User: A phenylalanine sits in a loop just ahead of one of the strands of SlpX, from Lactobacillus acidophilus. That protein is my target, and I have a 66-residue minibinder to start from.

Target: MGSTPTDTTQNPQINWTKGGQAQSSSLNGQVFQVAVGSNFNPLNFTNSNGENIIVSAQQSKNNTTFASIEATSNPVNTSEAGRYYNVTLTATGNTGKKTTATYTVLITSSQKQTLYGNGESTISTYSIYGNNVLCNSTTFKDGDQVYVSDQTKTVGGVSYSQVSPKSKNDANSSNIWVKTSLEHHHHHH

Starting binder: MRQLNFNGYSLTAEKQGDDVKAVFKKGERVLFEGNYKSDKEKLKKVFSKLTKKEQRQFYKFLRESL

Here is the predicted structure of the unmutated complex.
């Protein structure tokens, strides 16, 4: 059996920075939050915290740096908060070797959402502890505006949205929940 | 949108109708920003300073991005 040439060149490397800082973890499997209505470039975008995400590809062989990179799947549409998309990038090196990475974009809202009491003056809030949903004594009022995290939780077939009147960051860590897109119907369940 | 990194240069290409919007950099320094077809003479002057191999690779990349 004759020898088969072995291409020992390394696959191209996909590198990325966040807020100007090089990241040692793989881009593959990352989840980024991107604000609703923003422009999205799969190689150069800003996350919902204002940090710039920049992606590049490199390959070193014989002291040259040759790699191209493109999105081979980019279905991202930033028009609707709560949606998420997988973006696949393919880097190609000087010998044709390829490396792929897939990351997820979750579309978030930076705007407050109005809570509707749907004929009632108050809107129930809940705290969730594992599988227990406890109705709080505090309520929101019909027409109150809150920040809503992109996280939902389903308990007993009911979906809840995590909220805060203060900020999006506070919503992400609160234990104050309202019933999700049926939020206007808290009182008839 | 596509990007080629070669010999310390980067070239970003985005198809726009029958032309390509291109940004050509060395490190963070922008050496050219414009359209491949409509700004061809300006691009030619910038690329003329590159090696023959570099020119071939960057022109090929732009043609493939049309």
């Amino acid at each position: 059996m004759g020898s088969t040439p072995t291409d020992t060149t390394q696959n191209p490397q996909i590198n990325w920075t966040k807020g100007g800082q090089a990241q040692s973890s793989s881009l593959n499997g990352q989840v980024f939050q991107v604000a609703v209505g923003s422009n999205f470039n799969p190689l150069n975008f800003t996350n919902s915290n204002g940090e710039n995400i920049i992606v590049s590809a490199q390959q070193s062989k014989n002291n040259t740096t040759f790699a191209s990179i493109e999105a081979t799947s980019n279905p991202v549409n930033t028009s609707e908060a709560g949606r998420y998309y997988n973006v696949t990038l393919t880097a190609t090196g000087n010998t044709g070797k390829k490396t792929t990475a897939t990351y997820t974009v979750l579309i978030t809202s930076s705007q407050k959402q109005t809570l509707y009491g749907n004929g009632e003056s108050t809107i129930s809030t809940y705290s969730i502890y594992g599988n227990n949903v406890l109705c709080n004594s505090t309520t929101f009022k019909d027409g109150d505006q809150v920040y809503v995290s992109d996280q939902t939780k389903t308990v007993g077939g009911v979906s809840y949205s995590q909220v805060s009147p203060k900020s999006k960051n506070d919503a992400n860590s609160s234990n104050i929940w309202v019933k999700t897109s049926l939020e206007h119907h808290h009182h008839h369940h | 949108m596509r990007q080629l990194n070669f010999n310390g240069y980067s070239l970003t290409a985005e198809k726009q109708g029958d032309d390509v919007k291109a940004v050509f950099k060395k490190g963070e320094r922008v050496l050219f920003e414009g359209n491949y077809k409509s700004d061809k003479e300006k691009l030619k002057k910038v690329f003329s300073k590159l090696t023959k191999k570099e020119q071939r690779q960057f022109y090929k990349f732009l043609r493939e991005s049309l």

Expert: That is the target's Phe66. The starting binder, our initial template, has no reliably modelled position on SlpX. All structures and binding effects here are computed, so experiments could show something different.

User: Take the binder's Asn5 to Leu, in its first strand, with no established contacts. Is this mutant predicted to hold onto the target as well as before?

Expert: No, it is predicted to hold on less well, and its placement remains uncertain. Losing a side chain that can hydrogen bond may matter, but no contacts are available to support that. The template stays.

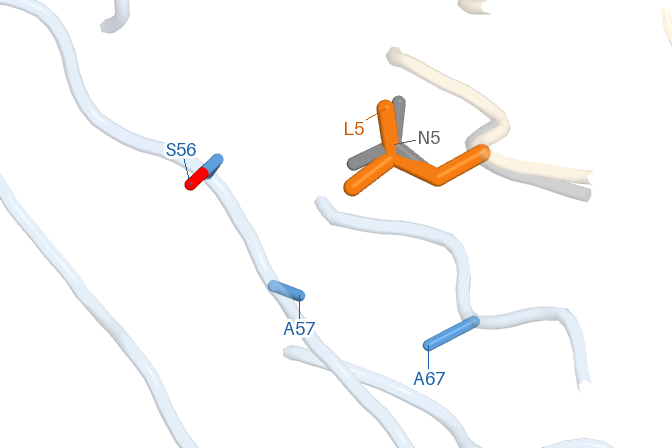
Asn5 to Leu near target Ser56, Ala57 and Ala67, with the old side chain gray, the new one orange and target residues blue. Only one of the repeated predictions is pictured each time, with dashes for its possible hydrogen bonds; the discussion ignores those that don't recur across predictions.

User: Thr51 lies in a binder loop, with no known partner. Is Thr51 to Ser bad news for binding?

Expert: No, the prediction is neutral, and the binder still finds no definite site. Serine keeps the hydroxyl and drops only a methyl group, perhaps too little to matter. Thr51 stays.

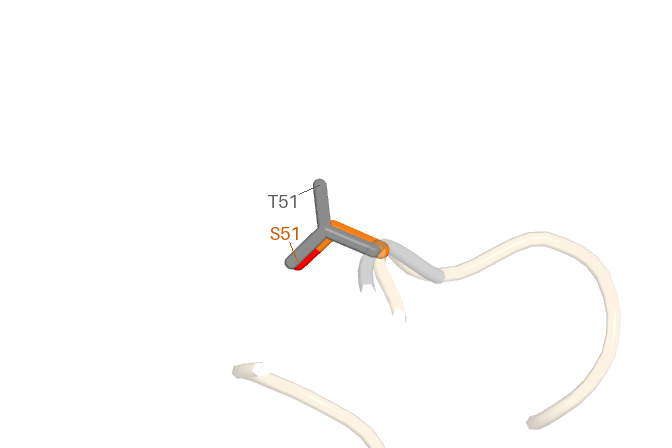
Thr51 to Ser, with no target residue near enough to draw.

User: The binder's Phe6, in the first strand, also lacks assigned contacts. Is binding gained or reduced with Phe6 to Ala?

Expert: Neither; predicted binding is about unchanged, and no clear interface appears. The ring seems to contribute little to binding in this template, which stays as it is.

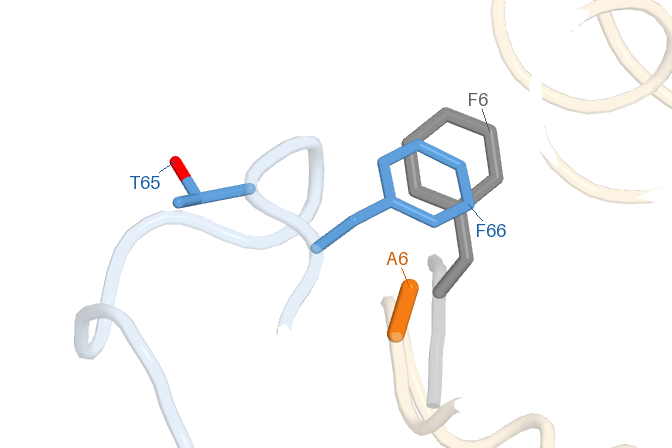
Phe6 to Ala beside target Thr65 and Phe66.

User: At that same position, would Phe6 to Met be an improvement on the template?

Expert: No, the two are predicted to be roughly equal, and docking is still unresolved. A flexible hydrophobic chain apparently offers no more than the ring or a methyl group. It is not adopted.

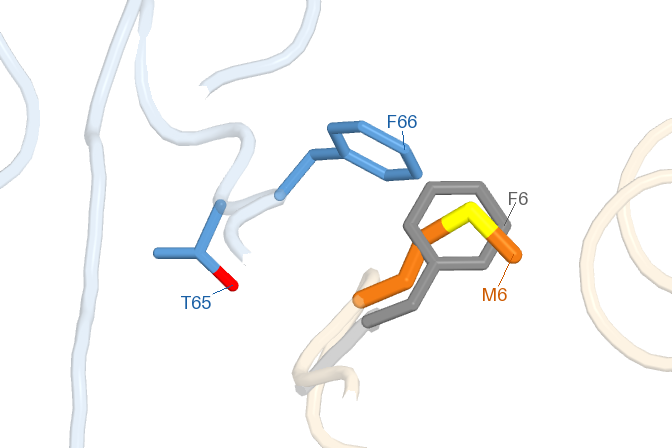
Phe6 to Met beside target Thr65 and Phe66.

User: Leu4 is on the same binder strand, again without defined partners. Would Leu4 to Asp disrupt binding?

Expert: Yes, predicted binding suffers, with no trustworthy pose to inspect. Aspartate is charged and generally a poor strand former, either of which could count against it. Leu4 stays.

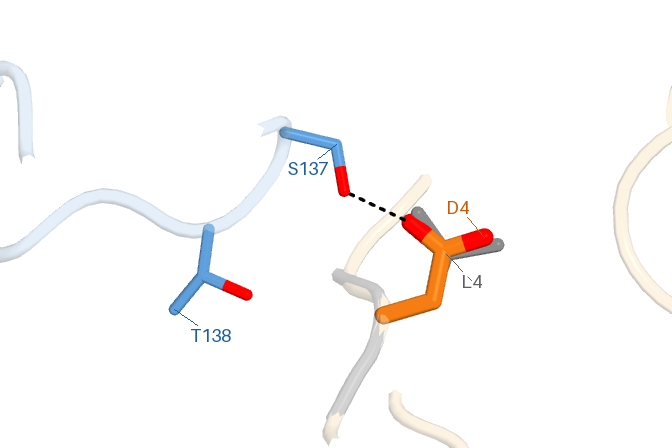
Leu4 to Asp, with the old binder laid onto the new pose near target Ser137 and Thr138.

User: Characterise the effect of Met1 to Gln, at the binder's loop-like tip, where no contact is established.

Expert: Unfavourable: predicted binding falls. The mutant has no settled position either, so contacts cannot explain why the more polar residue fares worse. Met1 is kept.

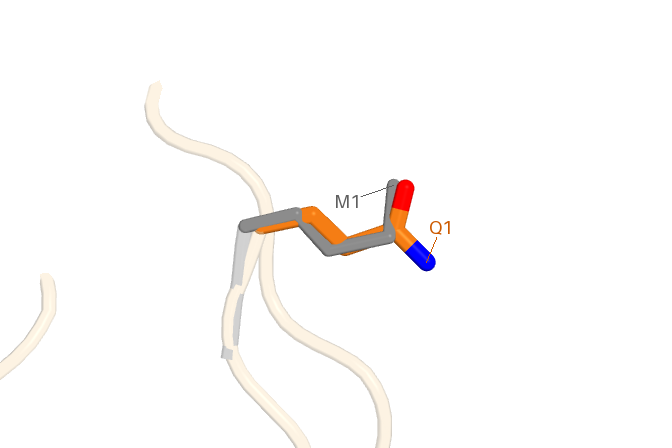
Met1 to Gln, with the old binder laid onto the new pose and no target residue close enough to show.

User: Back at the binder's Phe6, still without a known partner, does the Phe6 to Pro mutant hold on as well as the template?

Expert: No, its hold is predicted to be weaker, and its location stays unclear. Proline restricts the backbone and lacks an amide hydrogen, which probably suits this strand poorly. The template is unchanged.

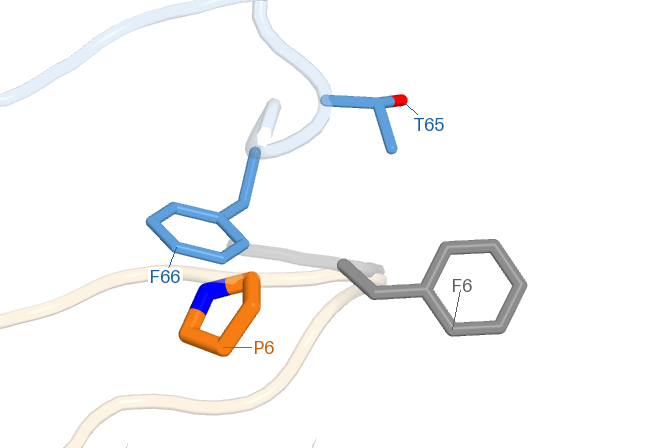
Phe6 to Pro beside target Thr65 and Phe66.

User: The binder's Arg2, early in the first strand, has no dependable contacts. Is Arg2 to Gln bad news?

Expert: Yes, binding is predicted to suffer. Glutamine removes a positive charge, which may be useful, though the uncertain docking cannot show how. Arg2 stays.

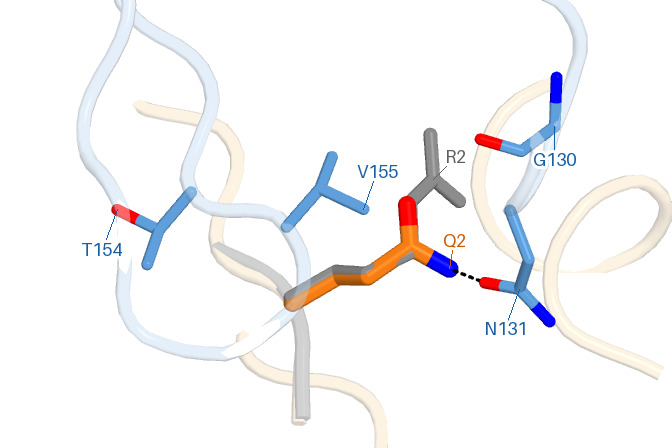
Arg2 to Gln, with the old binder laid onto the new pose near target Gly130, Asn131, Thr154 and Val155.

User: Is binding gained or reduced with Phe6 to Gly, at that same unpartnered binder position 6?

Expert: Gained, by a large predicted margin, and the binder now takes up a definite position. Gly6 lightly brushes the target's Asn63, Thr65 and Phe66. Nearby, the binder's Asn5 and Asn7 form backbone hydrogen bonds with target Ala67 and Asn63, suggesting that the first strand pairs along a target strand and its adjoining loop.

Since alanine and methionine do not help and proline hurts, even a methyl group may crowd this spot, or the backbone may need a shape that glycine adopts most easily. This mutant becomes the template.

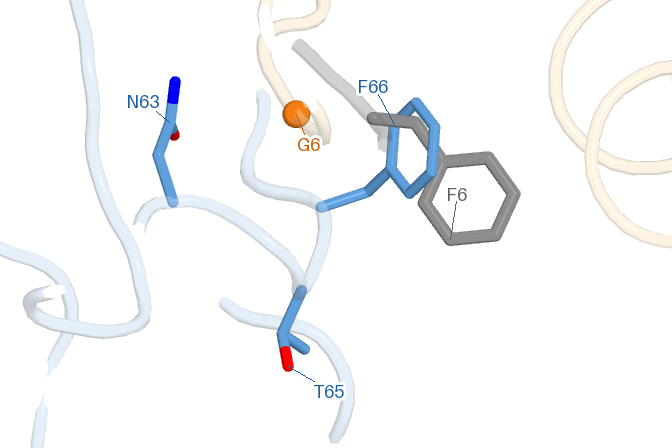
Phe6 to Gly beside target Asn63, Thr65 and Phe66.

User: Given that backbone bond from the binder's Asn5 to target Ala67, would Asn5 to Tyr improve on the new template?

Expert: No, it is a predicted step backward. Tyr5 keeps that bond, rests against target Ser56 and Ala57, and hydrogen bonds to the backbone of target Val55, while the binder's Gln3 reaches target Leu43. These added contacts don't explain the decline. With leucine also faring worse earlier, a compact polar side chain may fit best. Asn5 stays.

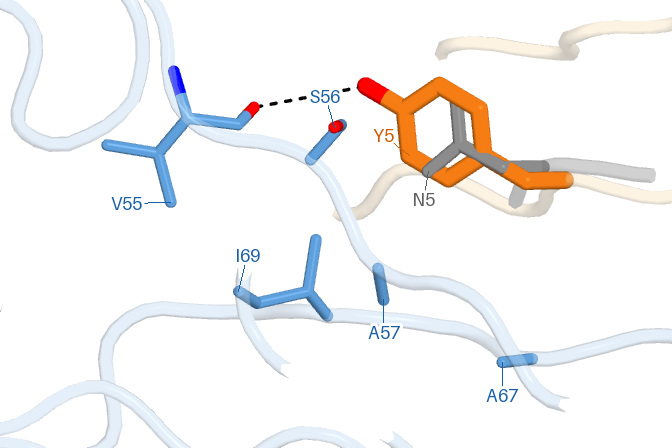
Asn5 to Tyr among target Val55, Ser56, Ala57, Ala67 and Ile69.

User: The binder's Gly8, in the loop after the first strand, just grazes target Asn63. Would Gly8 to Pro disrupt binding?

Expert: Yes, severely in the prediction, and the binder loses its defined placement. So light a contact is unlikely to account for that. More probably, rigid proline prevents the turn that presents the binder's Asn7 to the target. Gly8 is kept.

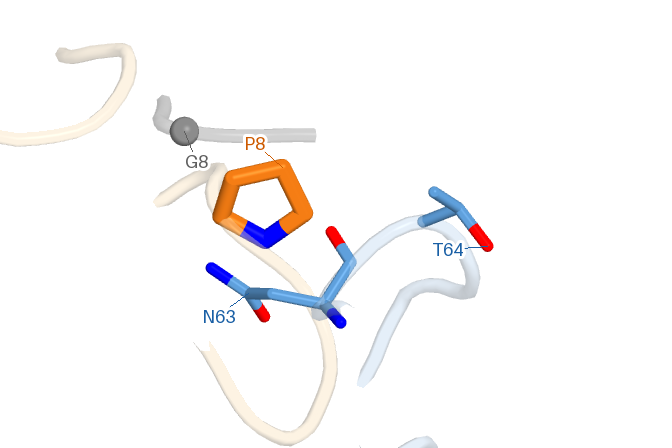
Gly8 to Pro, laid onto the template's pose near target Asn63 and Thr64.

User: The binder's Arg2 now lies against target Glu70 and forms a salt bridge with it. Characterise the effect of Arg2 to Phe.

Expert: Strongly unfavourable: predicted binding drops and no reliable pose remains. A phenyl ring cannot supply the charge that pairs with glutamate. Neutral glutamine also did worse, consistent with a need for positive charge here. Arg2 stays.

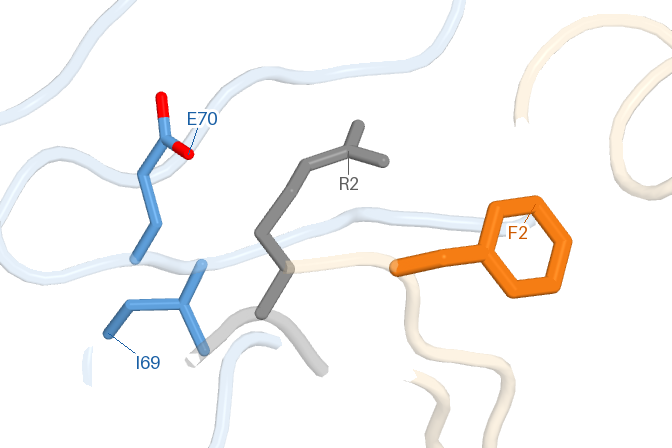
Arg2 to Phe, laid onto the template's pose near target Ile69 and Glu70.

User: The binder's Leu4 nestles against target Phe66 and Ser68. Does the Leu4 to Tyr mutant hold on as well?

Expert: No, it is predicted to hold on less well. Tyr4 still meets both residues and adds target Ala67, and the binder's Asn7 comes against target Phe66. The contacts alone don't account for the loss, though a broad, rigid ring may fit less comfortably than leucine. The template stands.

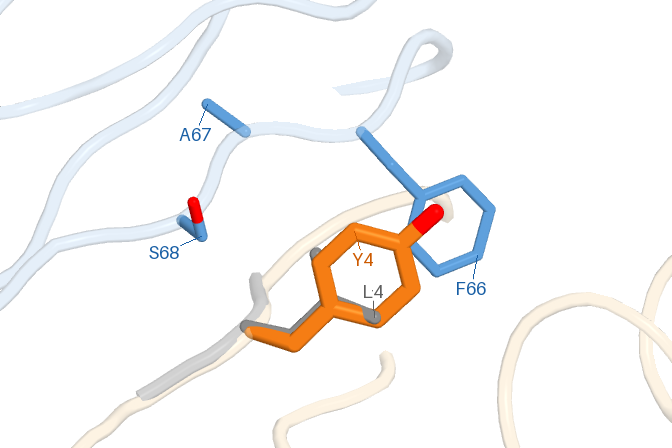
Leu4 to Tyr against target Phe66, Ala67 and Ser68.

User: At the same spot beside target Phe66 and Ser68, is Leu4 to His bad news?

Expert: Yes, predicted binding suffers badly, and the docking becomes uncertain. Aspartate, tyrosine and histidine all bring polar groups and all fall short of leucine, suggesting that the target's phenylalanine prefers a nonpolar, aliphatic neighbour here. Leu4 stays.

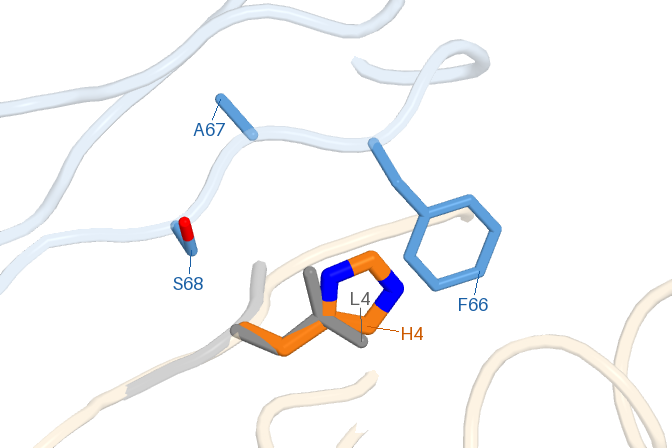
Leu4 to His, laid onto the template's pose near target Phe66, Ala67 and Ser68.

User: The binder's loop residue Asn7 bonds backbone to backbone with target Asn63. Is binding gained or reduced with Asn7 to Thr?

Expert: Reduced, sharply, according to the prediction, with no dependable interface left. Threonine has the same backbone groups, so the cause may be shape: asparagine readily adopts turn conformations that beta-branched threonine resists. Asn7 is retained.

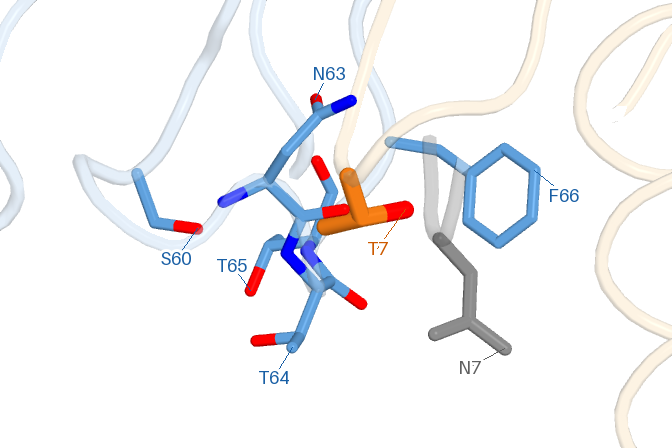
Asn7 to Thr, laid onto the template's pose near target Ser60, Asn63, Thr64, Thr65 and Phe66.

User: Phe61, in the binder's second helix, makes only glancing contact with target Ser68. Would Phe61 to Leu be an improvement?

Expert: No, it is a large predicted step backward, and the pose is no longer secure. That faint contact hardly explains it. The ring may instead brace the binder's own structure in a way the smaller leucine cannot. Phe61 stays.

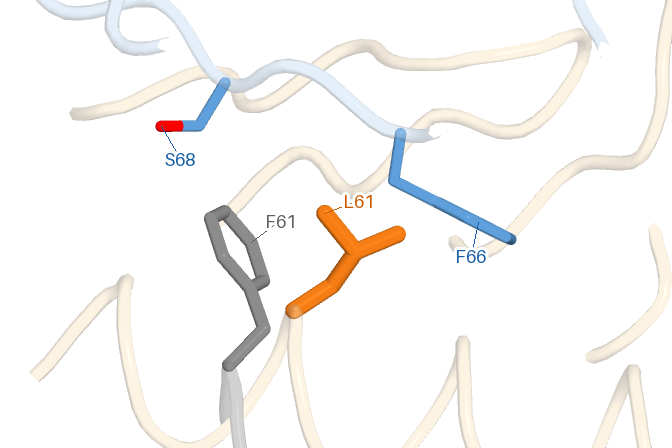
Phe61 to Leu, laid onto the template's pose near target Phe66 and Ser68.

User: Phe24, in the binder's third strand, has no lasting contact with the target. Would Phe24 to Leu disrupt binding?

Expert: No, it greatly enhances predicted binding. Leu24 makes no persistent target contact either, but the binder's Gln3 now presses against target Leu43 and Ile69 and hydrogen bonds to the backbone of target Val55. The effect looks indirect: perhaps the smaller side chain lets the binder repack and seat its first strand better. This mutant, which also carries Gly6, becomes the template.

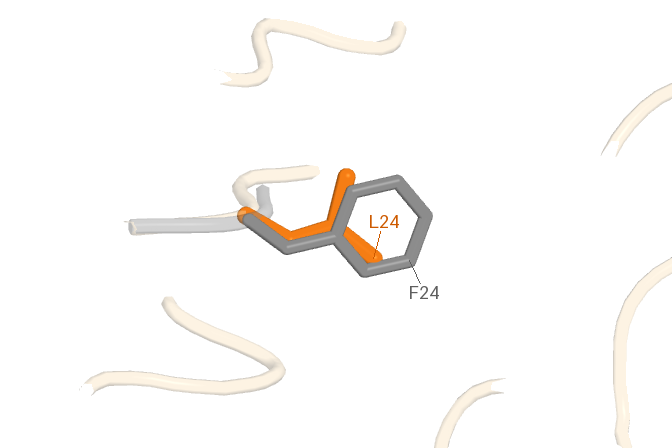
Phe24 to Leu, with no target residue within drawing distance.

User: In this template the binder's Phe61 still only skims target Ser68. Characterise the effect of Phe61 to Lys.

Expert: Very unfavourable: predicted binding falls steeply, and the binder can no longer be placed with confidence. Both hydrophobic leucine and charged lysine do poorly here, which suggests that the ring's size and shape matter, possibly for internal packing. Phe61 stays.

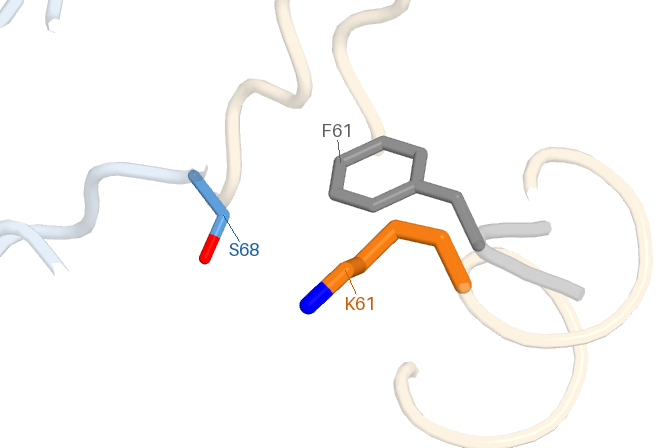
Phe61 to Lys near target Ser68.

User: Which design comes out best overall?

Expert: The one combining Phe6 to Gly and Phe24 to Leu. It is predicted to bind far better than the start, with a confidently modelled interface.

Final binder: MRQLNGNGYSLTAEKQGDDVKAVLKKGERVLFEGNYKSDKEKLKKVFSKLTKKEQRQFYKFLRESL

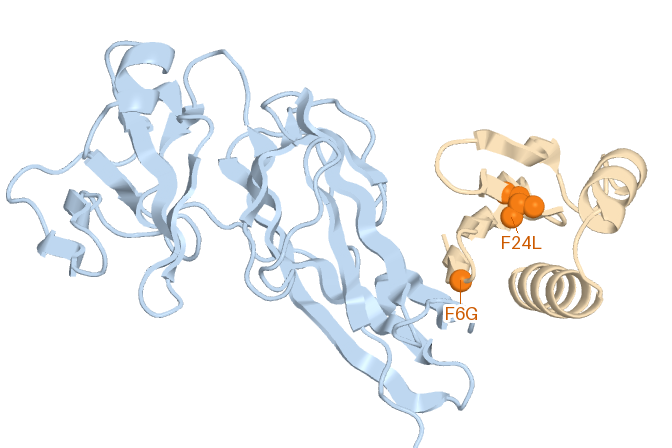
The whole final complex, with the target pale blue, the binder pale orange and the positions changed from the start as orange spheres.

User: What does this target want from a binder?

Expert: The predictions favour a strand laid along the target's stretch from Asn63 to Glu70, with backbone hydrogen bonds from binder Gln3 to Ile69, Asn5 to Ala67 and Asn7 to Asn63.

On that strand, they favour positively charged Arg2 opposite target Glu70, and aliphatic Leu4 against target Phe66 and Ser68. Compact, polar Asn5 rests on target Ser56 and bonds to the backbone of target Ala57. Gln3 reaches target Leu43, Val55 and Ile69, and the helical Phe58 adds a hydrophobic contact with target Phe66, though neither binder position is tested by substitution.

They also favour glycine at binder position 6, followed by turn-friendly Asn7 and Gly8. Leu24 and Phe61 matter despite little or no target contact, probably by shaping the binder itself.

The changes they disfavour are removing the charge at binder position 2, polar or aromatic residues at 4, leucine or tyrosine at 5, proline at 6 or 8, threonine at 7, glutamine at 1, and losing the ring at 61. Extra contacts alone are a poor guide, since both tyrosine mutants add some and are still predicted to bind less well.